Designing a minibinder against a Lachnospiraceae hydrolase

The binder covered a surface of this Lachnospiraceae hydrolase formed mostly by loops, where aromatic and aliphatic side chains lay beside a pair of glutamates. The binder was a helical protein of 70 residues. None of the designs was made or assayed, and every structure and outcome here was computed.

Target sequence: MKYYISDLHLFHPAILQKCNRPFATIDDMHRTIFQNWKKKGIDPCDEVYILGDVGMYHEKEIGKFLMALPGKKYLVTGNHDFKNIHNRDFSSAFLWCRPYAEVRDNERKVVLFHYPIEEWNGFYVGSYHLHGHIHNTTVTHIDRRYNVSVDVINYTPVTLDELIAQNDVK

Starting binder: QTLEERARELARRDMRRFGIDPDLFEGFLEIEAESPADGSISRFILVQLARSFARYADPRFERLAEHLAQ

At the start, the binder's third helix made most of the contacts, lying across target Y100, F113 and the loop from Y115 to N121, while its second helix reached P99 and Y100. Each step applied one or more substitutions to the running best. All target residues discussed have numbers above 70, and lower numbers belong to the binder.

1. The first step combined E26N, S52Q and R55F. Binder E26 had grazed target F82, S52 had touched F113 and I117 and hydrogen-bonded to the P116 backbone, and R55 had formed a salt bridge with E118. With these substitutions, the binder was predicted to bind the target far less avidly, and they were dropped. No reliable binding arrangement emerged. Phenylalanine cannot form a salt bridge, and glutamine may have crowded the serine's site, but the effects could not be separated.

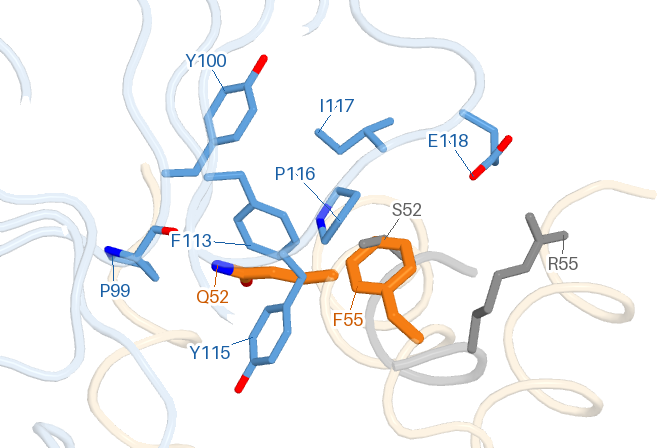
S52Q and R55F near target F113, P116, I117 and E118, with the variant laid onto the earlier pose, old side chains in gray, new ones in orange and target residues in blue. Throughout, dashed lines are the polar contacts of just the one model drawn; some don't hold up in repeat predictions, and the text doesn't count them.

2. E30L and S52V replaced a second-helix glutamate that brushed target P99 and the serine bonded to the P116 backbone. With this pair, the binder likely ranks far below the running best, so the starting design stayed. The complex could not be modeled with confidence. Valine's branched side chain may have fitted poorly so near the target backbone, though E30L could also have contributed.

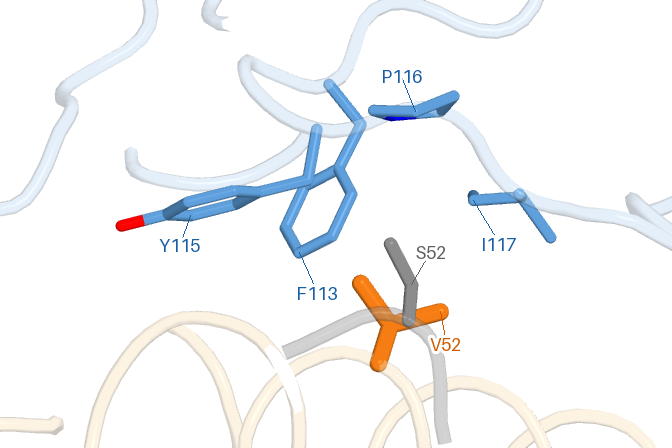
S52V beside target F113, Y115, P116 and I117.

3. L49A shortened a third-helix leucine that lay against target Y100, F113 and I117. Modeled on its own, it appeared to impair binding and was discarded. Alanine reached only F113. The leucine had probably filled the hydrophobic space among these residues, which a methyl group could not span.

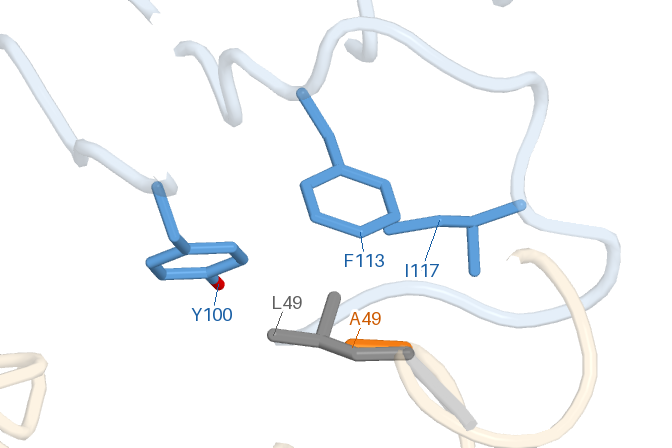
L49A among target Y100, F113 and I117.

4. F53I exchanged a third-helix ring that rested on target Y115 for a branched aliphatic side chain. It seemed to help predicted binding and entered the running best. Isoleucine touched F113 as well as Y115. Binder F25 also gained contact with N79 and E30 settled against P99, while S52 lost F113. A closer fit across the target's aromatic rings was a plausible explanation.

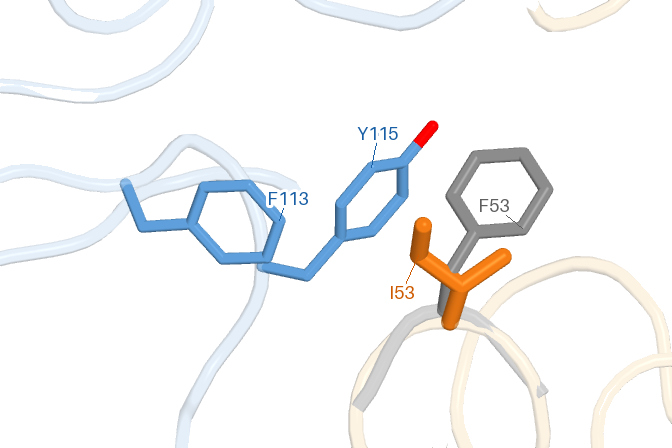
F53I next to target F113 and Y115.

5. E30R, L49R and Y56F came together. Binder E30 had lain against target P99, and L49 against Y100, F113 and I117. Y56, on the third helix, had touched Y115, P116, I134 and V139, with hydrogen bonds to E118 and, through backbone, to H133. When this trio was modeled, the complex was greatly destabilized, and it was rejected. No dependable placement was found. Burying arginine's charge in the leucine's hydrophobic site was a likely cost, as was removing the tyrosine hydroxyl, but neither was tried alone.

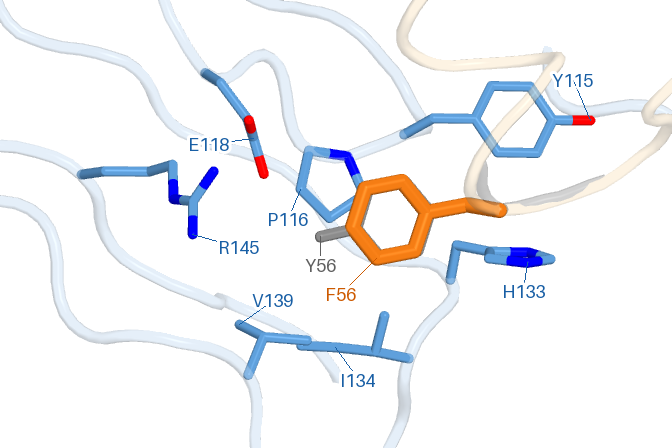
Y56F with target Y115, P116, E118, H133, I134 and V139.

6. F25Y added a hydroxyl to a binder loop residue touching target N79, and E30K reversed the charge beside P99. With both, the binder was predicted to bind less avidly, and neither was kept. Lysine still met P99, but the tyrosine made no lasting contact with the target, and binder E26 lost F82. This edge of the interface may have loosened through either change.

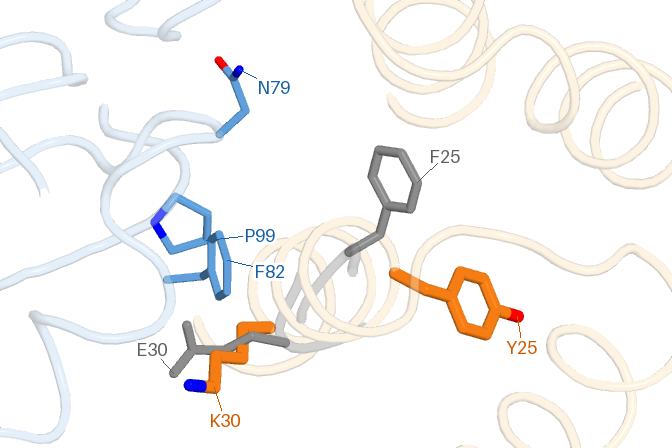
E30K and F25Y near target N79, F82 and P99.

7. I53Y put a phenol ring in place of the isoleucine that touched target F113 and Y115. With it, the binder likely ranks below the running best, which kept its isoleucine. The tyrosine held Y115 and hydrogen-bonded to N79, but left F113, and the binder shifted. Binder F28 and S52 picked up F113, while F25 lost N79 and E30 lost P99. In this setting, the new bond apparently did not repay the rearrangement.

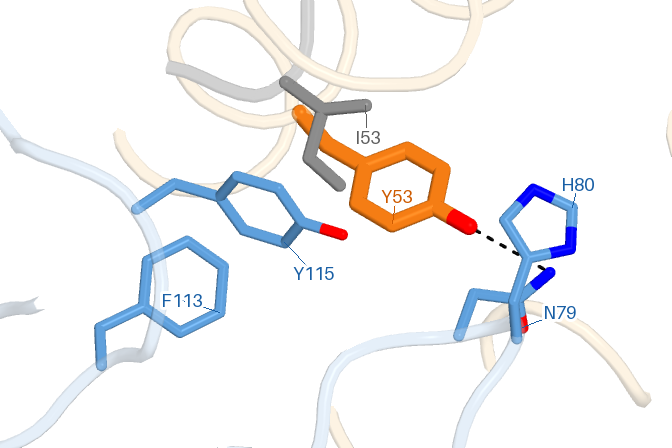
I53Y with target N79, H80, F113 and Y115.

8. I45T, I53Y and A57L all lay on the third helix. Binder I45 had touched target Y100 and N121, I53 had touched F113 and Y115, and A57 only Y115. Modeled together, they appeared to enhance binding greatly, and all were carried forward. Threonine kept Y100 but not N121, tyrosine lay on both F113 and Y115, and leucine extended from Y115 to N79. Binder S52 lost I117, and Y56 lost I134 and its backbone bond to H133. Since I53Y alone had fared worse, the gain evidently needed one or both of its partners. Perhaps leucine, by taking the space near N79, favored a better seat for the tyrosine.

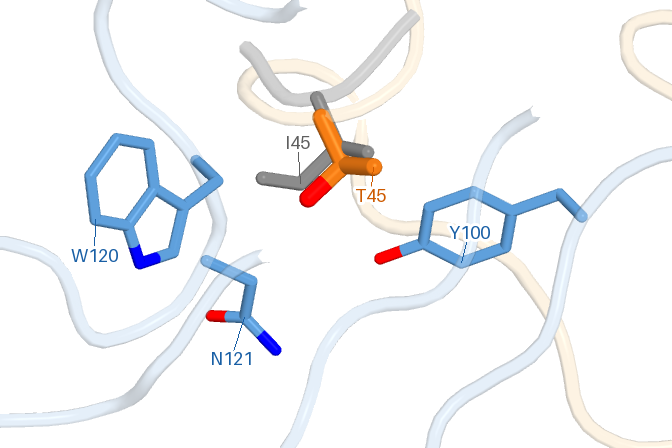
I45T near target Y100, W120 and N121.

9. S52G removed the side chain of the serine that hydrogen-bonded to the target's P116 backbone. It seemed neutral for predicted binding, and serine was retained. Glycine lost the bond and only skimmed I117. Binder F44 gained W120, while L49 lost I117 and Y53 lost Y115. The bond thus looked dispensable, suggesting that small size mattered more at this position.

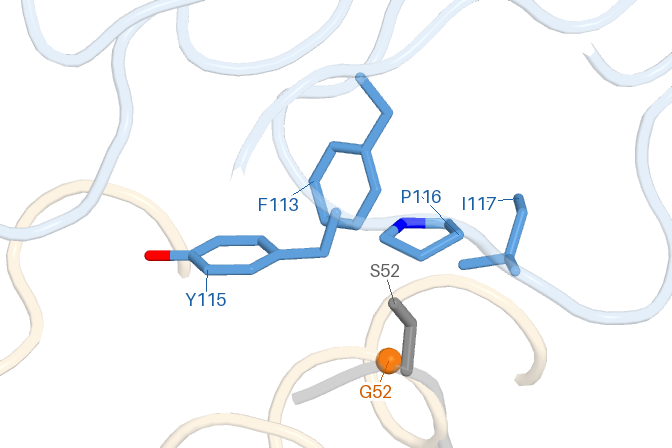
S52G beside target F113, Y115, P116 and I117.

10. L24R changed a binder loop residue that had a backbone hydrogen bond to target N79, and E30Q neutralized a glutamate now only grazing F82 and P99. When the pair was modeled, the complex was stabilized, and both joined the running best. Arginine preserved the backbone bond, and glutamine sat more firmly on P99. Shedding negative charge may have suited a target surface with acidic residues of its own, but neither substitution could be credited alone.

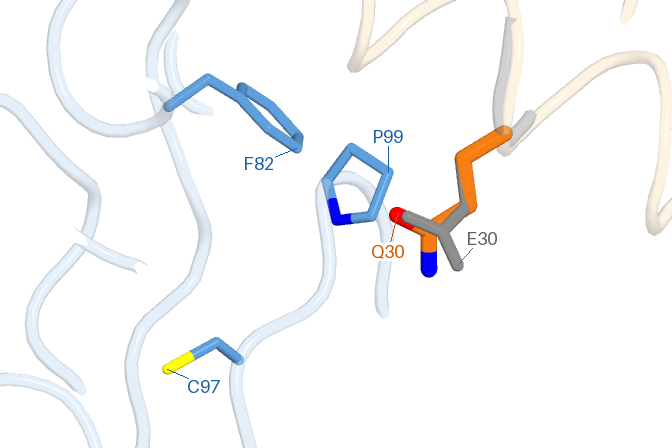
E30Q near target F82, C97 and P99.

11. G27F, I41L and S52I were tried together. Binder G27, in the second helix, had lightly touched target F82 and P99, the loop residue I41 had rested on Y100, and S52 had bonded to the P116 backbone. With these changes, the binder was expected to bind far less avidly, and they were set aside. Phenylalanine reached P99 and Y100, leucine added N121, and isoleucine met F113, Y115 and I117. However, the binder moved, and R24 lost its bond to N79, E26 lost F82 and Q30 lost P99. Bulk at 27 or 52 may have pushed it out of place, despite the new contacts.

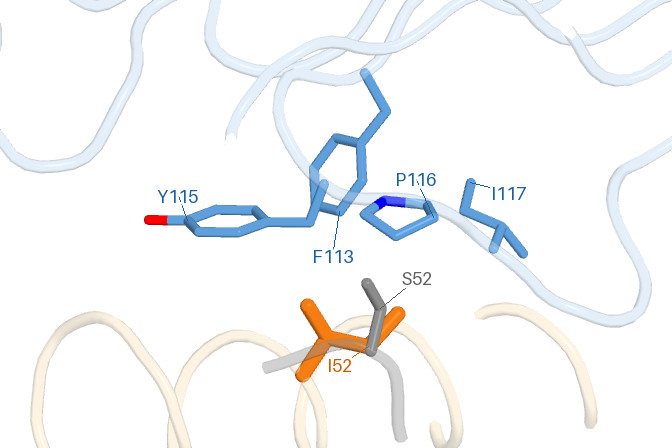
S52I against target F113, Y115, P116 and I117.

12. I31L, T45D and Y53R altered residues over the target's aromatic patch. Binder I31, in the second helix, had touched P99, Y100 and F113, T45 had touched Y100, and Y53 had touched F113 and Y115. With this set, the binder likely ranks far below the running best, so it went no further. Its position on the target was left uncertain. Placing charges against a largely nonpolar surface probably hurt, and the effect of I31L remained unknown.

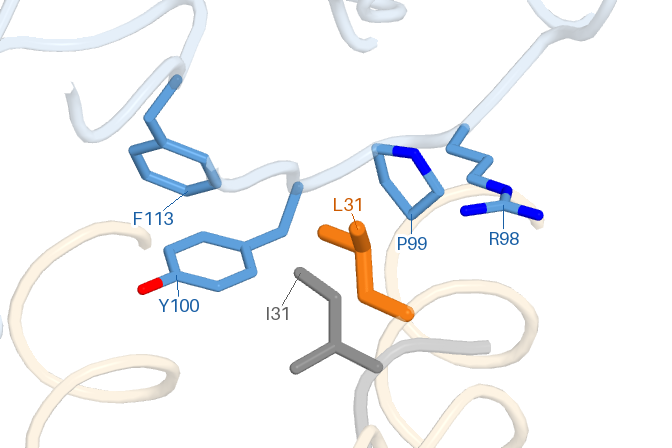
I31L near target R98, P99, Y100 and F113, with the variant laid onto the earlier pose.

13. F44H made a polar ring of the third-helix phenylalanine lying against target E119. In the model it appeared to leave binding unaffected, and it was not adopted. Histidine hydrogen-bonded to E119, binder Q48 bonded to that residue's backbone, and S40 reached E102. Such bonds may have gained little because they replaced bonds to water.

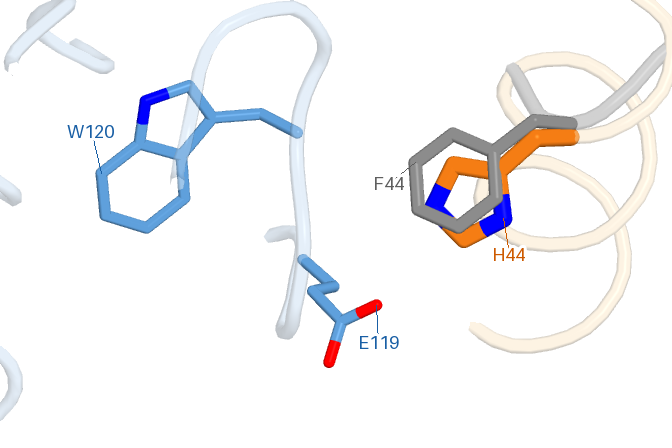
F44H near target E119 and W120.

14. Y53R, alone this time, replaced the ring resting on target F113 and Y115. It seemed to hurt predicted binding badly, and tyrosine stayed. Arginine touched the same rings, and binder S52 and Y56 regained some earlier contacts, but I31 lost F113 and R24 lost its bond to N79. The site apparently preferred an uncharged side chain, and this substitution could have accounted for much of the loss in step 12.

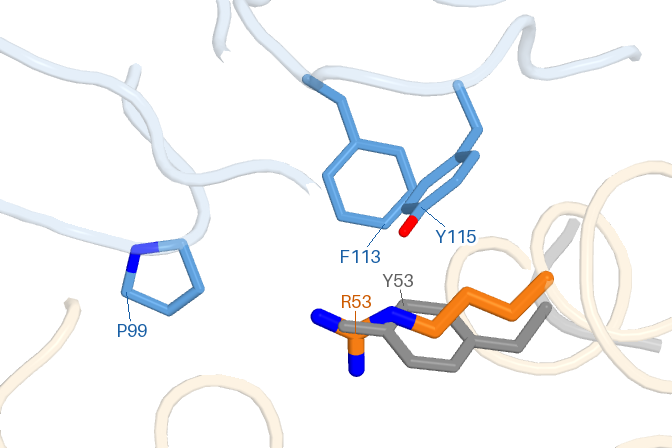
Y53R with target P99, F113 and Y115.

15. E26K reversed the charge of a second-helix residue lying against target F82. When it was modeled, the complex was essentially unaffected, and the running best stood. Lysine made the same contact. Both side chains could probably offer their methylene groups to the ring while leaving the charge in solvent.

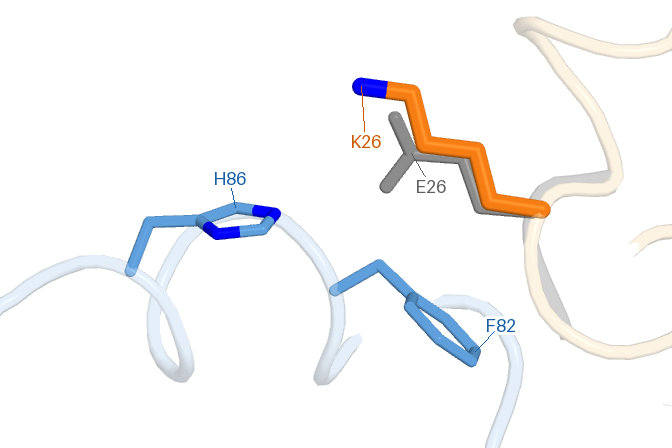
E26K near target F82 and H86.

16. G27I enlarged the glycine that skimmed target F82 and P99, and F44Y added a hydroxyl to the ring against E119. With the two, the binder was predicted to bind less avidly, and both were left behind. Isoleucine reached P99 and Y100, tyrosine hydrogen-bonded to E119, and binder Y56 gained V139, but I31 lost Y100. Because a similar bond from histidine had been neutral, crowding at 27 was the likelier cause, though it was not isolated.

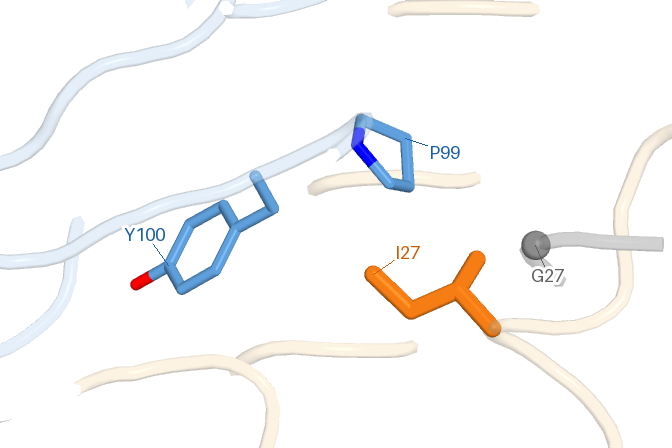
G27I by target P99 and Y100, with the old binder laid onto the new pose.

17. E26N and Q30M changed the second-helix residues that touched target F82 and P99, respectively. With these, the binder likely ranks below the running best, and they were not retained. Asparagine and methionine kept the same partners, so the contacts did not explain the decline.

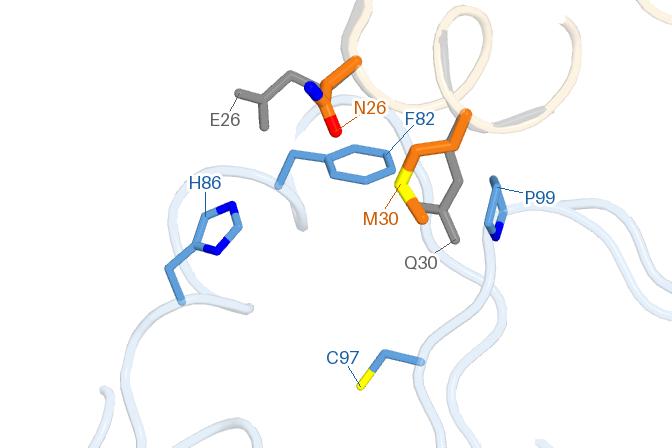
E26N and Q30M near target F82, H86, C97 and P99.

18. L49T and S52E replaced the leucine among target Y100, F113 and I117 and the serine bonded to the P116 backbone. Modeled as a pair, they appeared to impair binding severely and were rejected. No trustworthy bound structure was obtained. Threonine probably underfilled the leucine's site, as alanine had, while glutamate may have brought too much bulk and charge close to the target loop.

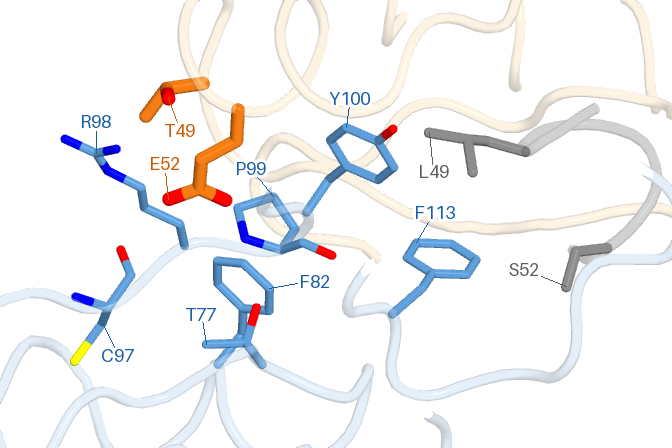
L49T and S52E with target P99, Y100 and F113, the variant laid onto the earlier pose.

19. Q48R put a positive charge on a third-helix residue that lay against target E119. It seemed to make little difference to predicted binding, and glutamine remained. Arginine kept the contact and added a salt bridge to E119. As at position 44, competition from water may have offset the new polar interaction.

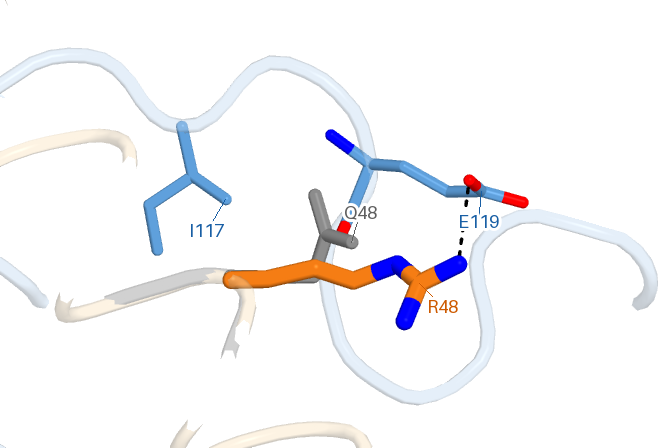
Q48R near target I117 and E119.

The overall best was the design from step 10, which differed from the start by L24R, E30Q, I45T, F53Y and A57L. It was predicted to bind far better than the starting design, with a confidently modeled interface.

Final binder: QTLEERARELARRDMRRFGIDPDRFEGFLQIEAESPADGSISRFTLVQLARSYARYLDPRFERLAEHLAQ

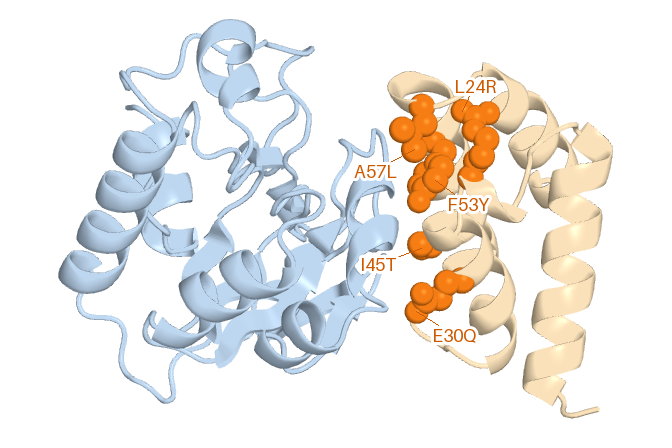
The whole final complex, with the target in pale blue, the binder in pale orange and side chains that differ from the start as orange spheres.

The predictions favored uncharged, well-fitting side chains over the target's P99, Y100, F113, Y115 and I117. Binder L49 needed its hydrophobic bulk, with I31 covering the same patch from the second helix. Position 53 favored isoleucine at first, and tyrosine did well once accompanied by T45 and L57. Y56 against Y115, P116 and H133, and R55 paired with E118, completed the interface, although neither was varied alone. Toward the edge, R24 and Q30 were favored as a pair, near N79 and P99.

The predictions also favored keeping position 52 small, as serine or glycine, and leaving glycine at 27. Every variant with a larger residue at either site fared worse, though always alongside other substitutions. Charge at 53 was strongly disfavored, and it probably should be avoided at 45 and 49 too. Positions 26, 44 and 48 tolerated the single substitutions tried, but extra hydrogen bonds or a salt bridge to target E119 brought no predicted gain.